Biochemist: The target is uS15, a protein of the small ribosomal subunit.

Its sequence is: MSLHQERKSELVSKFRTHESDTGSPEVQVALLSERITMLTEHFKTHKKDHHSRRGLLKLVGQRRRLLDYLKSKDVARYKKLIDGLGIRK

The starting minibinder is: MSAAEELREIARRAKELFDEGDGLEIAHLLADYGEDLLEEEEEEELDEETEETNEKVIDAVVRSIRVEVENGDASGYEDVLEELDEIIEAQ

A model of the two together, with the target as the first chain:
Amino acid sequence: MSLHQERKSELVSKFRTHESDTGSPEVQVALLSERITMLTEHFKTHKKDHHSRRGLLKLVGQRRRLLDYLKSKDVARYKKLIDGLGIRK
Amino acid sequence: MSAAEELREIARRAKELFDEGDGLEIAHLLADYGEDLLEEEEEEELDEETEETNEKVIDAVVRSIRVEVENGDASGYEDVLEELDEIIEAQ
């Protein structure tokens, strides 16, 4: 499941930490979260797609590792990212 | 630690996180466990009963991720925790 270019550009713009940012933890987590959302919608109608299921778990693991890294490096950036994504605690 | 004991511990930790209201960490905990199960399946020949149990657990893991994505009420996680308990009791 891939992102529309329009949506990807929107997420990069919203979460970039500076104008030329293309790969910060913030941008990467935002893109991963959107892919995760798209895959969960996919599973509502494709419950037996085991290949996509493995992919979903890997995306969530990647997001967890980036969030853990950011939290250990800079708690303020972590909290701002979580708030911007609308992730509840 | 046996597979049954590991699942019980994962369920216990998930319930603690649920009581704290930390849905993101529930999804992360369960997804990590699901990856371990998939890796085990790739590395070992598992009997049919074990594969069937793992399939049910991974289905619950996917559901927990959906609950996190939807940012719904806590009742969605209650269903996931009940499913894990049912899987544990069936063993």
């Amino acid at each position: 499941m891939s992102l529309h270019q329009e949506r990807k550009s929107e997420l990069v713009s919203k979460f970039r930490t500076h104008e030329s940012d293309t790969g910060s933890p913030e941008v990467q987590v935002a893109l991963l979260s959107e892919r995760i959302t798209m895959l969960t919608e996919h599973f509502k109608t494709h419950k037996k797609d085991h290949h996509s299921r493995r992919g979903l778990l890997k995306l969530v693991g990647q997001r967890r590792r980036l969030l853990d890294y950011l939290k250990s490096k800079d708690v303020a950036r972590y909290k701002k990212l979580i708030d911007g994504l609308g992730i509840r605690k | 630690m046996s597979a049954a004991e590991e699942l019980r511990e994962i369920a216990r930790r998930a319930k603690e996180l649920f009581d704290e209201g930390d849905g993101l960490e529930i999804a992360h905990l369960l997804a990590d466990y699901g990856e371990d199960l998939l890796e085990e399946e790739e590395e070992e020949e598992l009997d049919e009963e074990t594969e069937e149990t793992n399939e049910k657990v991974i289905d619950a893991v996917v559901r927990s991720i959906r609950v996190e994505v939807e940012n719904g009420d806590a009742s969605g996680y209650e269903d996931v925790l009940e499913e894990l308990d049912e899987i544990i009791e069936a063993q």

What is the site like?

Structural biologist: It is mostly helical. The target's Leu56, Leu57 and Val60 form a hydrophobic patch among the basic Arg53, Arg54, Arg63 and Arg64, and a loop adds Gly86 through Lys89. The binder faces it with its second and third helices. All structures and outcomes here are computed predictions, not measurements.

Biochemist: If I mutate the binder's Glu68 to Tyr and Glu70 to Met, does binding go down?

Structural biologist: Yes, predicted binding drops. These third-helix glutamates form salt bridges with the target's Arg63 and Lys44. Tyr68 rests against target Ile87 instead, while Met70 finds no lasting partner, apparently a poor exchange. The starting design remains the current lead.

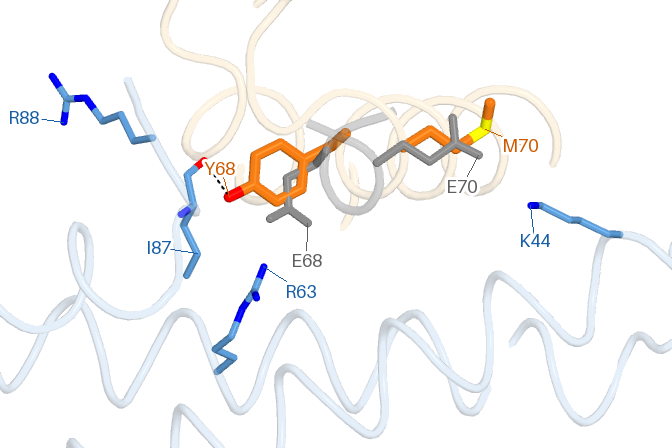
Glu68 to Tyr and Glu70 to Met, with old side chains gray, new ones orange, and target Lys44, Arg63, Ile87 and Arg88 blue. Each close-up shows one of several predicted models, with close polar atoms joined by dashes; the discussion ignores those that don't recur across predictions.

Biochemist: How do Ala31 to Val and Ile65 to Phe alter recognition?

Structural biologist: Predicted recognition worsens greatly, and the binder cannot be placed reliably. In the current lead, Ala31 on the second helix and Ile65 on the third both meet target Val60, with Ile65 also touching Leu56. Enlarging both may overcrowd that patch.

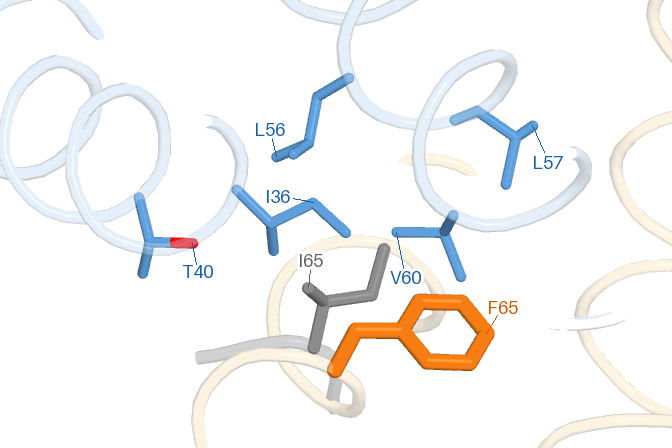
Ile65 to Phe, with target Leu56, Leu57 and Val60.

Biochemist: After Leu38 to Met and Glu42 to Asp, does the binder attach better?

Structural biologist: No, it is predicted to attach about as before. On the second helix, Met38 keeps the target's Arg54 and Leu57 and adds Arg53, while Asp42 preserves the salt bridge to Arg54. Binder Val61 and Asp73 also reach target Leu57 and Arg88, without evident benefit. Neither mutation is kept.

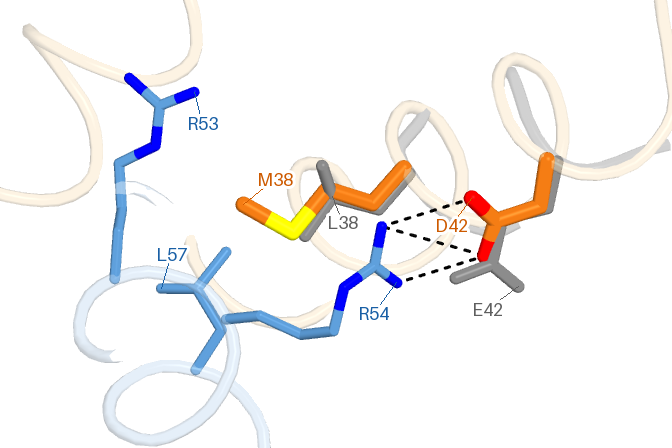
Leu38 to Met and Glu42 to Asp, with target Arg53, Arg54 and Leu57.

Biochemist: Does the design with Asp22 to Glu and Val62 to Ile bind less or more avidly?

Structural biologist: More avidly, by prediction, and it becomes the current lead. Loop residue 22 only grazes target Lys89 either way. On the third helix, Ile62 meets target Arg53 and Leu56, as valine does. Its extra carbon may fill the space better, but the unchanged partners leave the cause open.

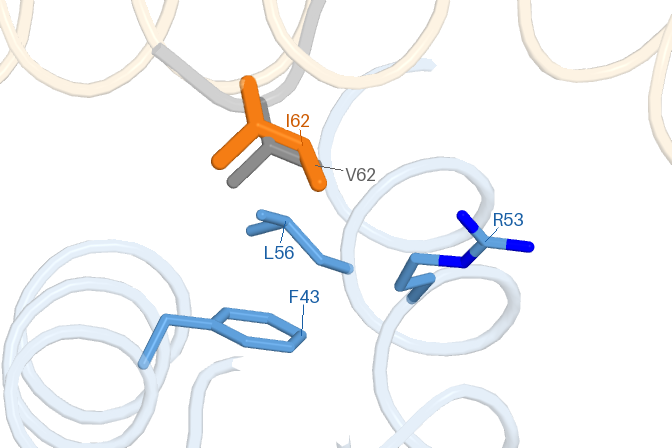
Val62 to Ile, with target Phe43, Arg53 and Leu56.

Biochemist: So if I introduce Glu35 to Gln and Ile58 to Leu, does binding go down?

Structural biologist: No, predicted binding goes up, and both are carried forward. Residue 35 on the second helix still lies against target Leu57, and residue 58 on the third against target Arg53. A neutral amide may suit a hydrophobic neighbour better than a charge does, though leucine's shape could also contribute.

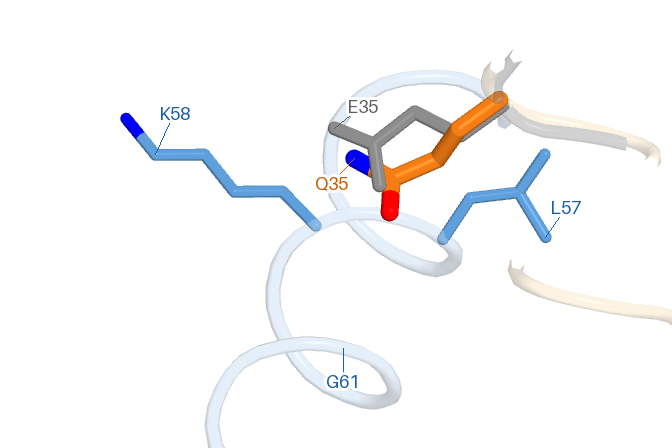
Glu35 to Gln, with target Leu57, Lys58 and Gly61.

Biochemist: What do Leu24 to Tyr and Gln35 to Ile do to recognition?

Structural biologist: Modelled recognition worsens, so both are dropped. Tyr24, on the second helix, retains target Ile87 and adds Arg88, while Ile35 stays against target Leu57. A salt bridge from binder Glu22 to target Lys89 disappears, but that contact is marginal and explains little.

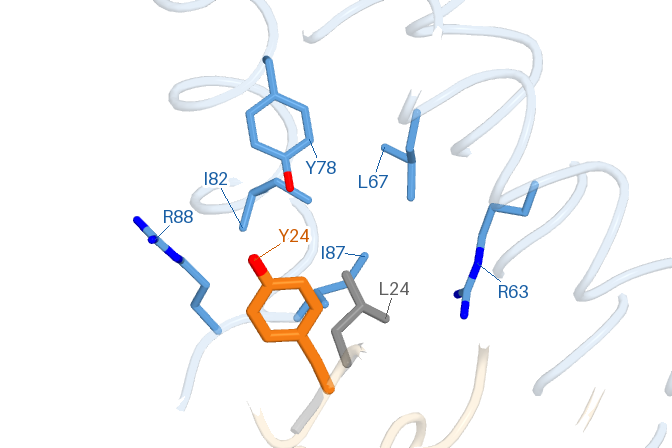
Leu24 to Tyr, with target Leu67, Tyr78, Ile82, Ile87 and Arg88.

Biochemist: With Gly21 to Met and His28 to Phe, does it attach better?

Structural biologist: No, it is predicted to attach far less well, with no trustworthy bound arrangement. His28, on the second helix, hydrogen-bonds to target Arg63 and leans on Arg64; phenylalanine's ring cannot make that bond. Gly21 hardly reaches target Lys89, but its loop may need glycine's flexibility. Either mutation could be responsible.

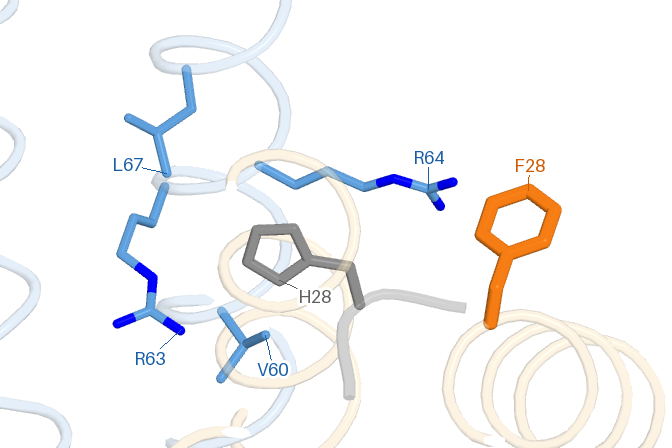
His28 to Phe, laid onto the earlier design's pose, with target Val60, Arg63, Arg64 and Leu67.

Biochemist: Is binding less or more avid with Asp32 to Glu and Gln35 to Trp?

Structural biologist: About equally avid in the prediction, so the current lead stands. Glu32, on the second helix, maintains the salt bridge to target Arg64. Trp35 spreads from target Leu57 onto Arg54 and Lys58, while binder Glu22 loses its bridge. The broader contact brings no net gain.

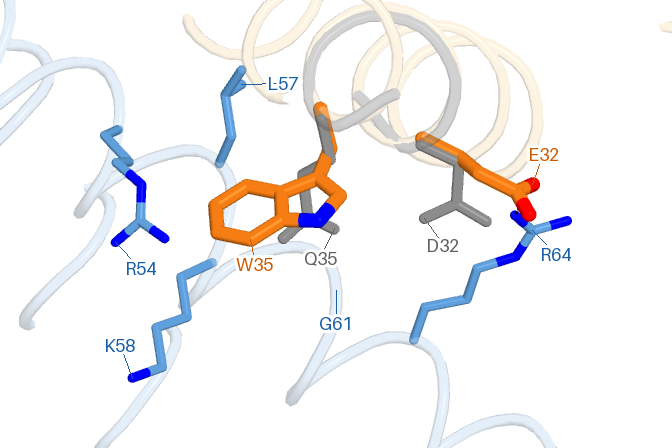
Gln35 to Trp and Asp32 to Glu, with target Arg54, Leu57, Lys58 and Arg64.

Biochemist: If I introduce Ala31 to Gly and Glu68 to Gln, does binding fall?

Structural biologist: No, computed binding rises, making this the current lead. Gly31 gives up target Val60 and just brushes Leu57. Gln68 replaces the salt bridge to target Arg63 with a hydrogen bond. The binder's loop residue Asn71 gains a hydrogen bond to the backbone of target Gly86, while binder Glu22 loses its bridge. The binder may settle differently against the target's loop, but neither mutation can take sole credit.

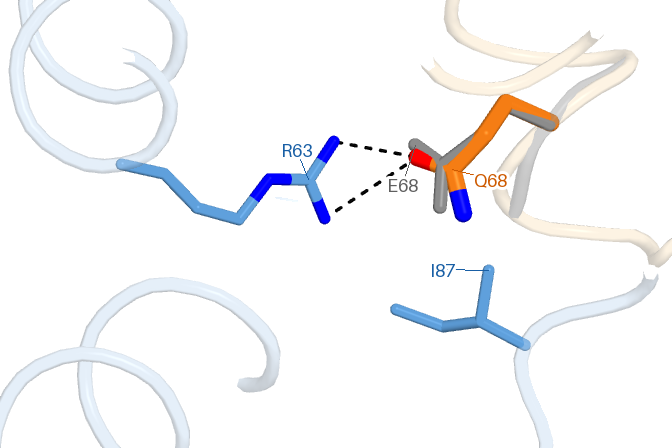
Glu68 to Gln, with target Arg63 and Ile87.

Biochemist: How does recognition respond to Gln35 to Glu and Gln68 to Glu?

Structural biologist: It is predicted to worsen, so both glutamines stay. Glu68 regains the salt bridge to target Arg63, and binder Glu42 adds packing against target Arg54, but Glu35 now only skims target Leu57 and Lys58. Charge may be unwelcome beside that leucine, though the two reversions are not separated.

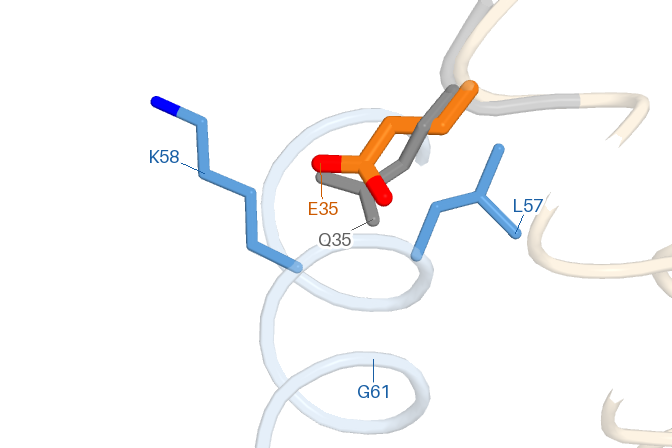
Gln35 to Glu, with target Leu57, Lys58 and Gly61.

Biochemist: After His28 to Met and Glu55 to Gln, is attachment better?

Structural biologist: No, predicted attachment is weaker, and neither is kept. Met28 stays against target Arg64, adding a backbone hydrogen bond, but loses Arg63. On the third helix, Gln55 makes a hydrogen bond to target Arg53 in place of a salt bridge. Either loss could matter.

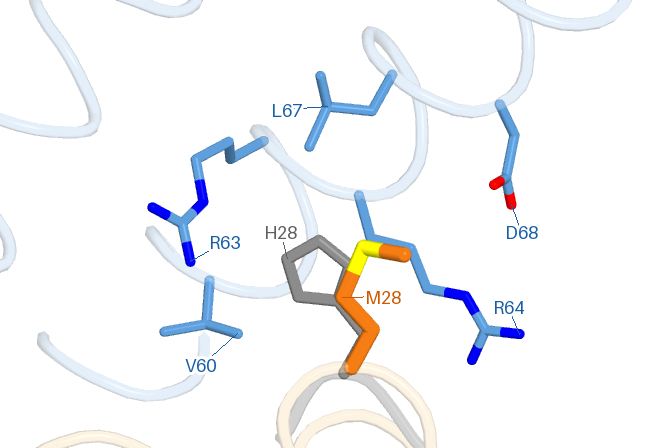
His28 to Met, with target Val60, Arg63, Arg64 and Asp68.

Biochemist: Do Asp32 to Gln and Glu55 to Leu make it bind less or more avidly?

Structural biologist: Far less avidly, by prediction. The salt bridges to target Arg64 and Arg53 both give way to glancing contact. Binder Glu42 and Ile62 gain packing against target Arg54 and Leu56, seemingly too little to offset removing two complementary charges.

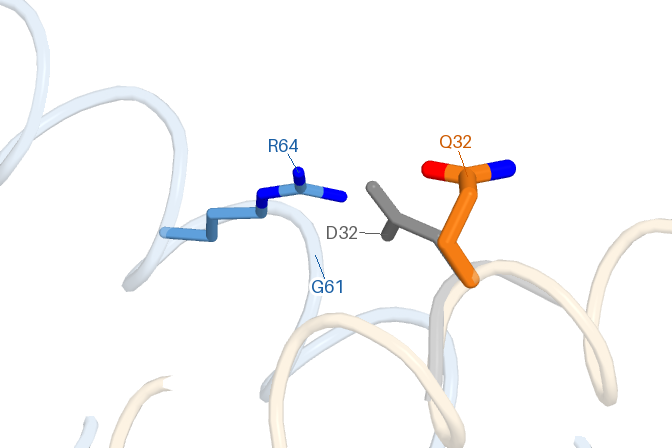
Asp32 to Gln, with target Gly61 and Arg64.

Biochemist: And if I introduce Gly31 to Ala and Val69 to Ala, does binding go down?

Structural biologist: No, predicted binding holds roughly steady, and the current lead stays. Ala31 recovers target Val60, while the shortened residue 69 on the third helix largely leaves target Thr37. Binder Glu22, Ile62 and Arg66 pick up target Lys89, Leu56 and Thr40, respectively. Gains and losses may cancel, or both mutations may matter little.

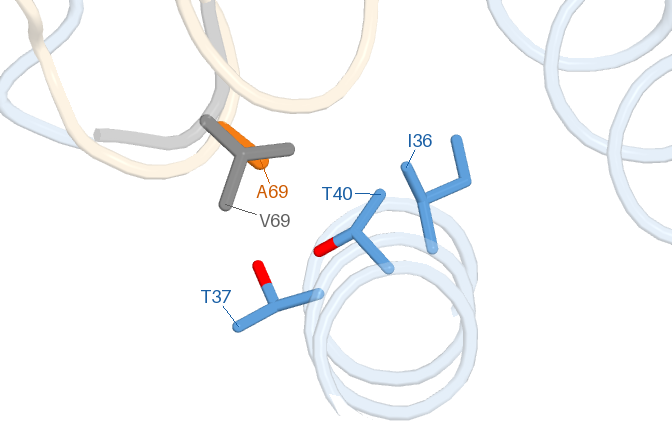
Val69 to Ala, with target Ile36, Thr37 and Thr40.

Biochemist: How do Glu42 to Asp and Ile62 to Phe affect recognition?

Structural biologist: Modelled recognition is essentially unchanged, so neither is adopted. Asp42 still bridges to target Arg54. Phe62 extends from target Arg53 to Phe43, Leu56 and Leu57, and binder Arg66 gains target Thr40 and Lys44. However, binder Leu58 loses target Arg53, so the ring may simply redistribute packing.

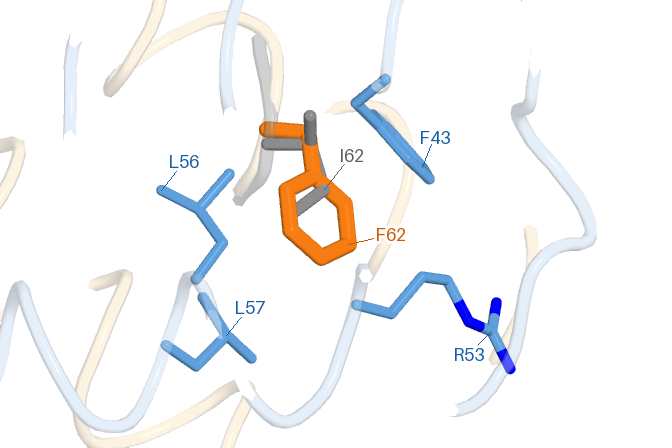
Ile62 to Phe, with target Phe43, Arg53, Leu56 and Leu57.

Biochemist: Does it attach better after Asp32 to Asn and Glu42 to Met?

Structural biologist: No, about as before in the prediction, leaving the current lead in place. The salt bridges to target Arg64 and Arg54 fade to faint contacts, while binder Glu22 bridges to target Lys89. These two acids seem replaceable, which suggests that losing Glu55 matters more in the earlier Gln32 and Leu55 design.

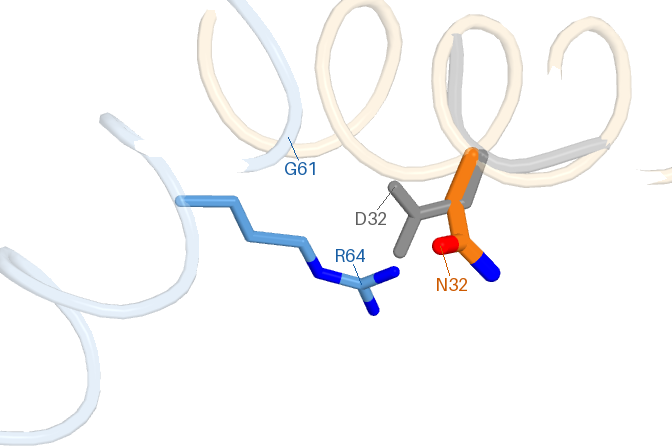
Asp32 to Asn, with target Gly61 and Arg64.

Biochemist: With Leu29 to Glu and Arg66 to Glu, does it bind less or more avidly?

Structural biologist: About equally avidly, as modelled, so neither is retained. Both original residues have little target contact. Glu29 on the second helix now bridges to target Arg64, and Glu66 on the third rests on target Thr40. Binder Glu25 and Glu22 gain bridges to target Arg64 and Lys89, but binder Asp32 loses packing against Arg64. Several acids may just be sharing one arginine.

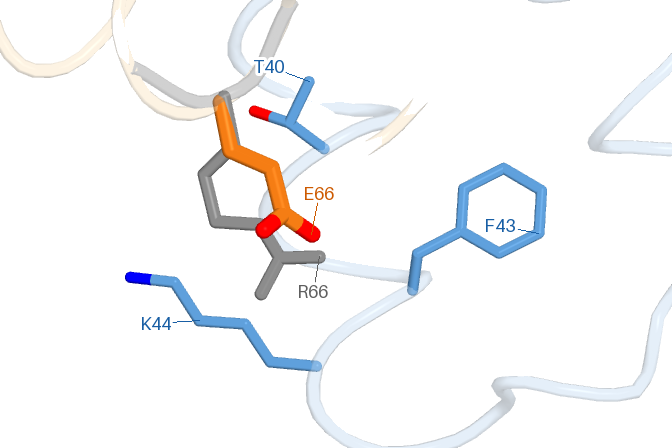
Arg66 to Glu, with target Thr40, Phe43 and Lys44.

Biochemist: Which design comes out best overall?

Structural biologist: The one carrying Asp22 to Glu, Ala31 to Gly, Glu35 to Gln, Ile58 to Leu, Val62 to Ile and Glu68 to Gln. It is predicted to bind far better than the start, with a confidently modelled interface.

Its sequence is: MSAAEELREIARRAKELFDEGEGLEIAHLLGDYGQDLLEEEEEEELDEETEETNEKVLDAVIRSIRVQVENGDASGYEDVLEELDEIIEAQ

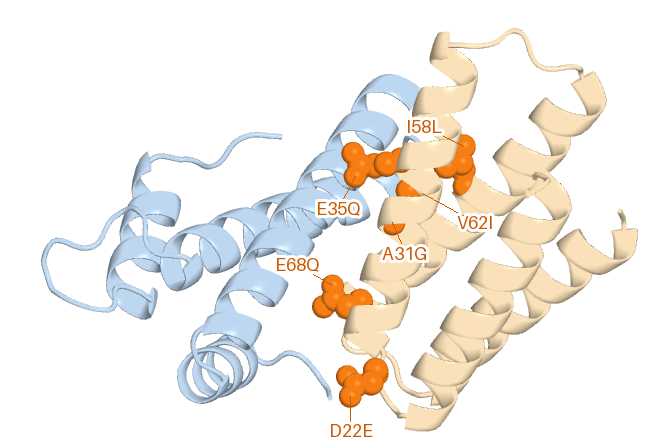
The final complex, with the target pale blue, the binder pale orange and side chains that differ from the start as orange spheres.

Biochemist: What does this target want from a binder?

Structural biologist: The predictions favor hydrophobic side chains along both helices: binder Leu24 against target Ile87, Leu38 against target Arg54 and Leu57, Leu58 and Ile62 against target Arg53, and Ile65 against target Leu56 and Val60. Around these, they favor an acid at binder position 55 for target Arg53, His28 and Gln68 hydrogen-bonding to target Arg63, and neutral Gln35 beside target Leu57. Binder Asn71 holds the backbone of the target's loop, and binder position 31 stays small.

Because the mutations come in pairs, these individual preferences are inferences. The predictions argue against enlarging binder positions 31 and 65 together, replacing His28 with a hydrophobic residue, or neutralizing Glu55. Large aromatics at 35 or 62 and extra acids around target Arg64 add contacts without a predicted gain.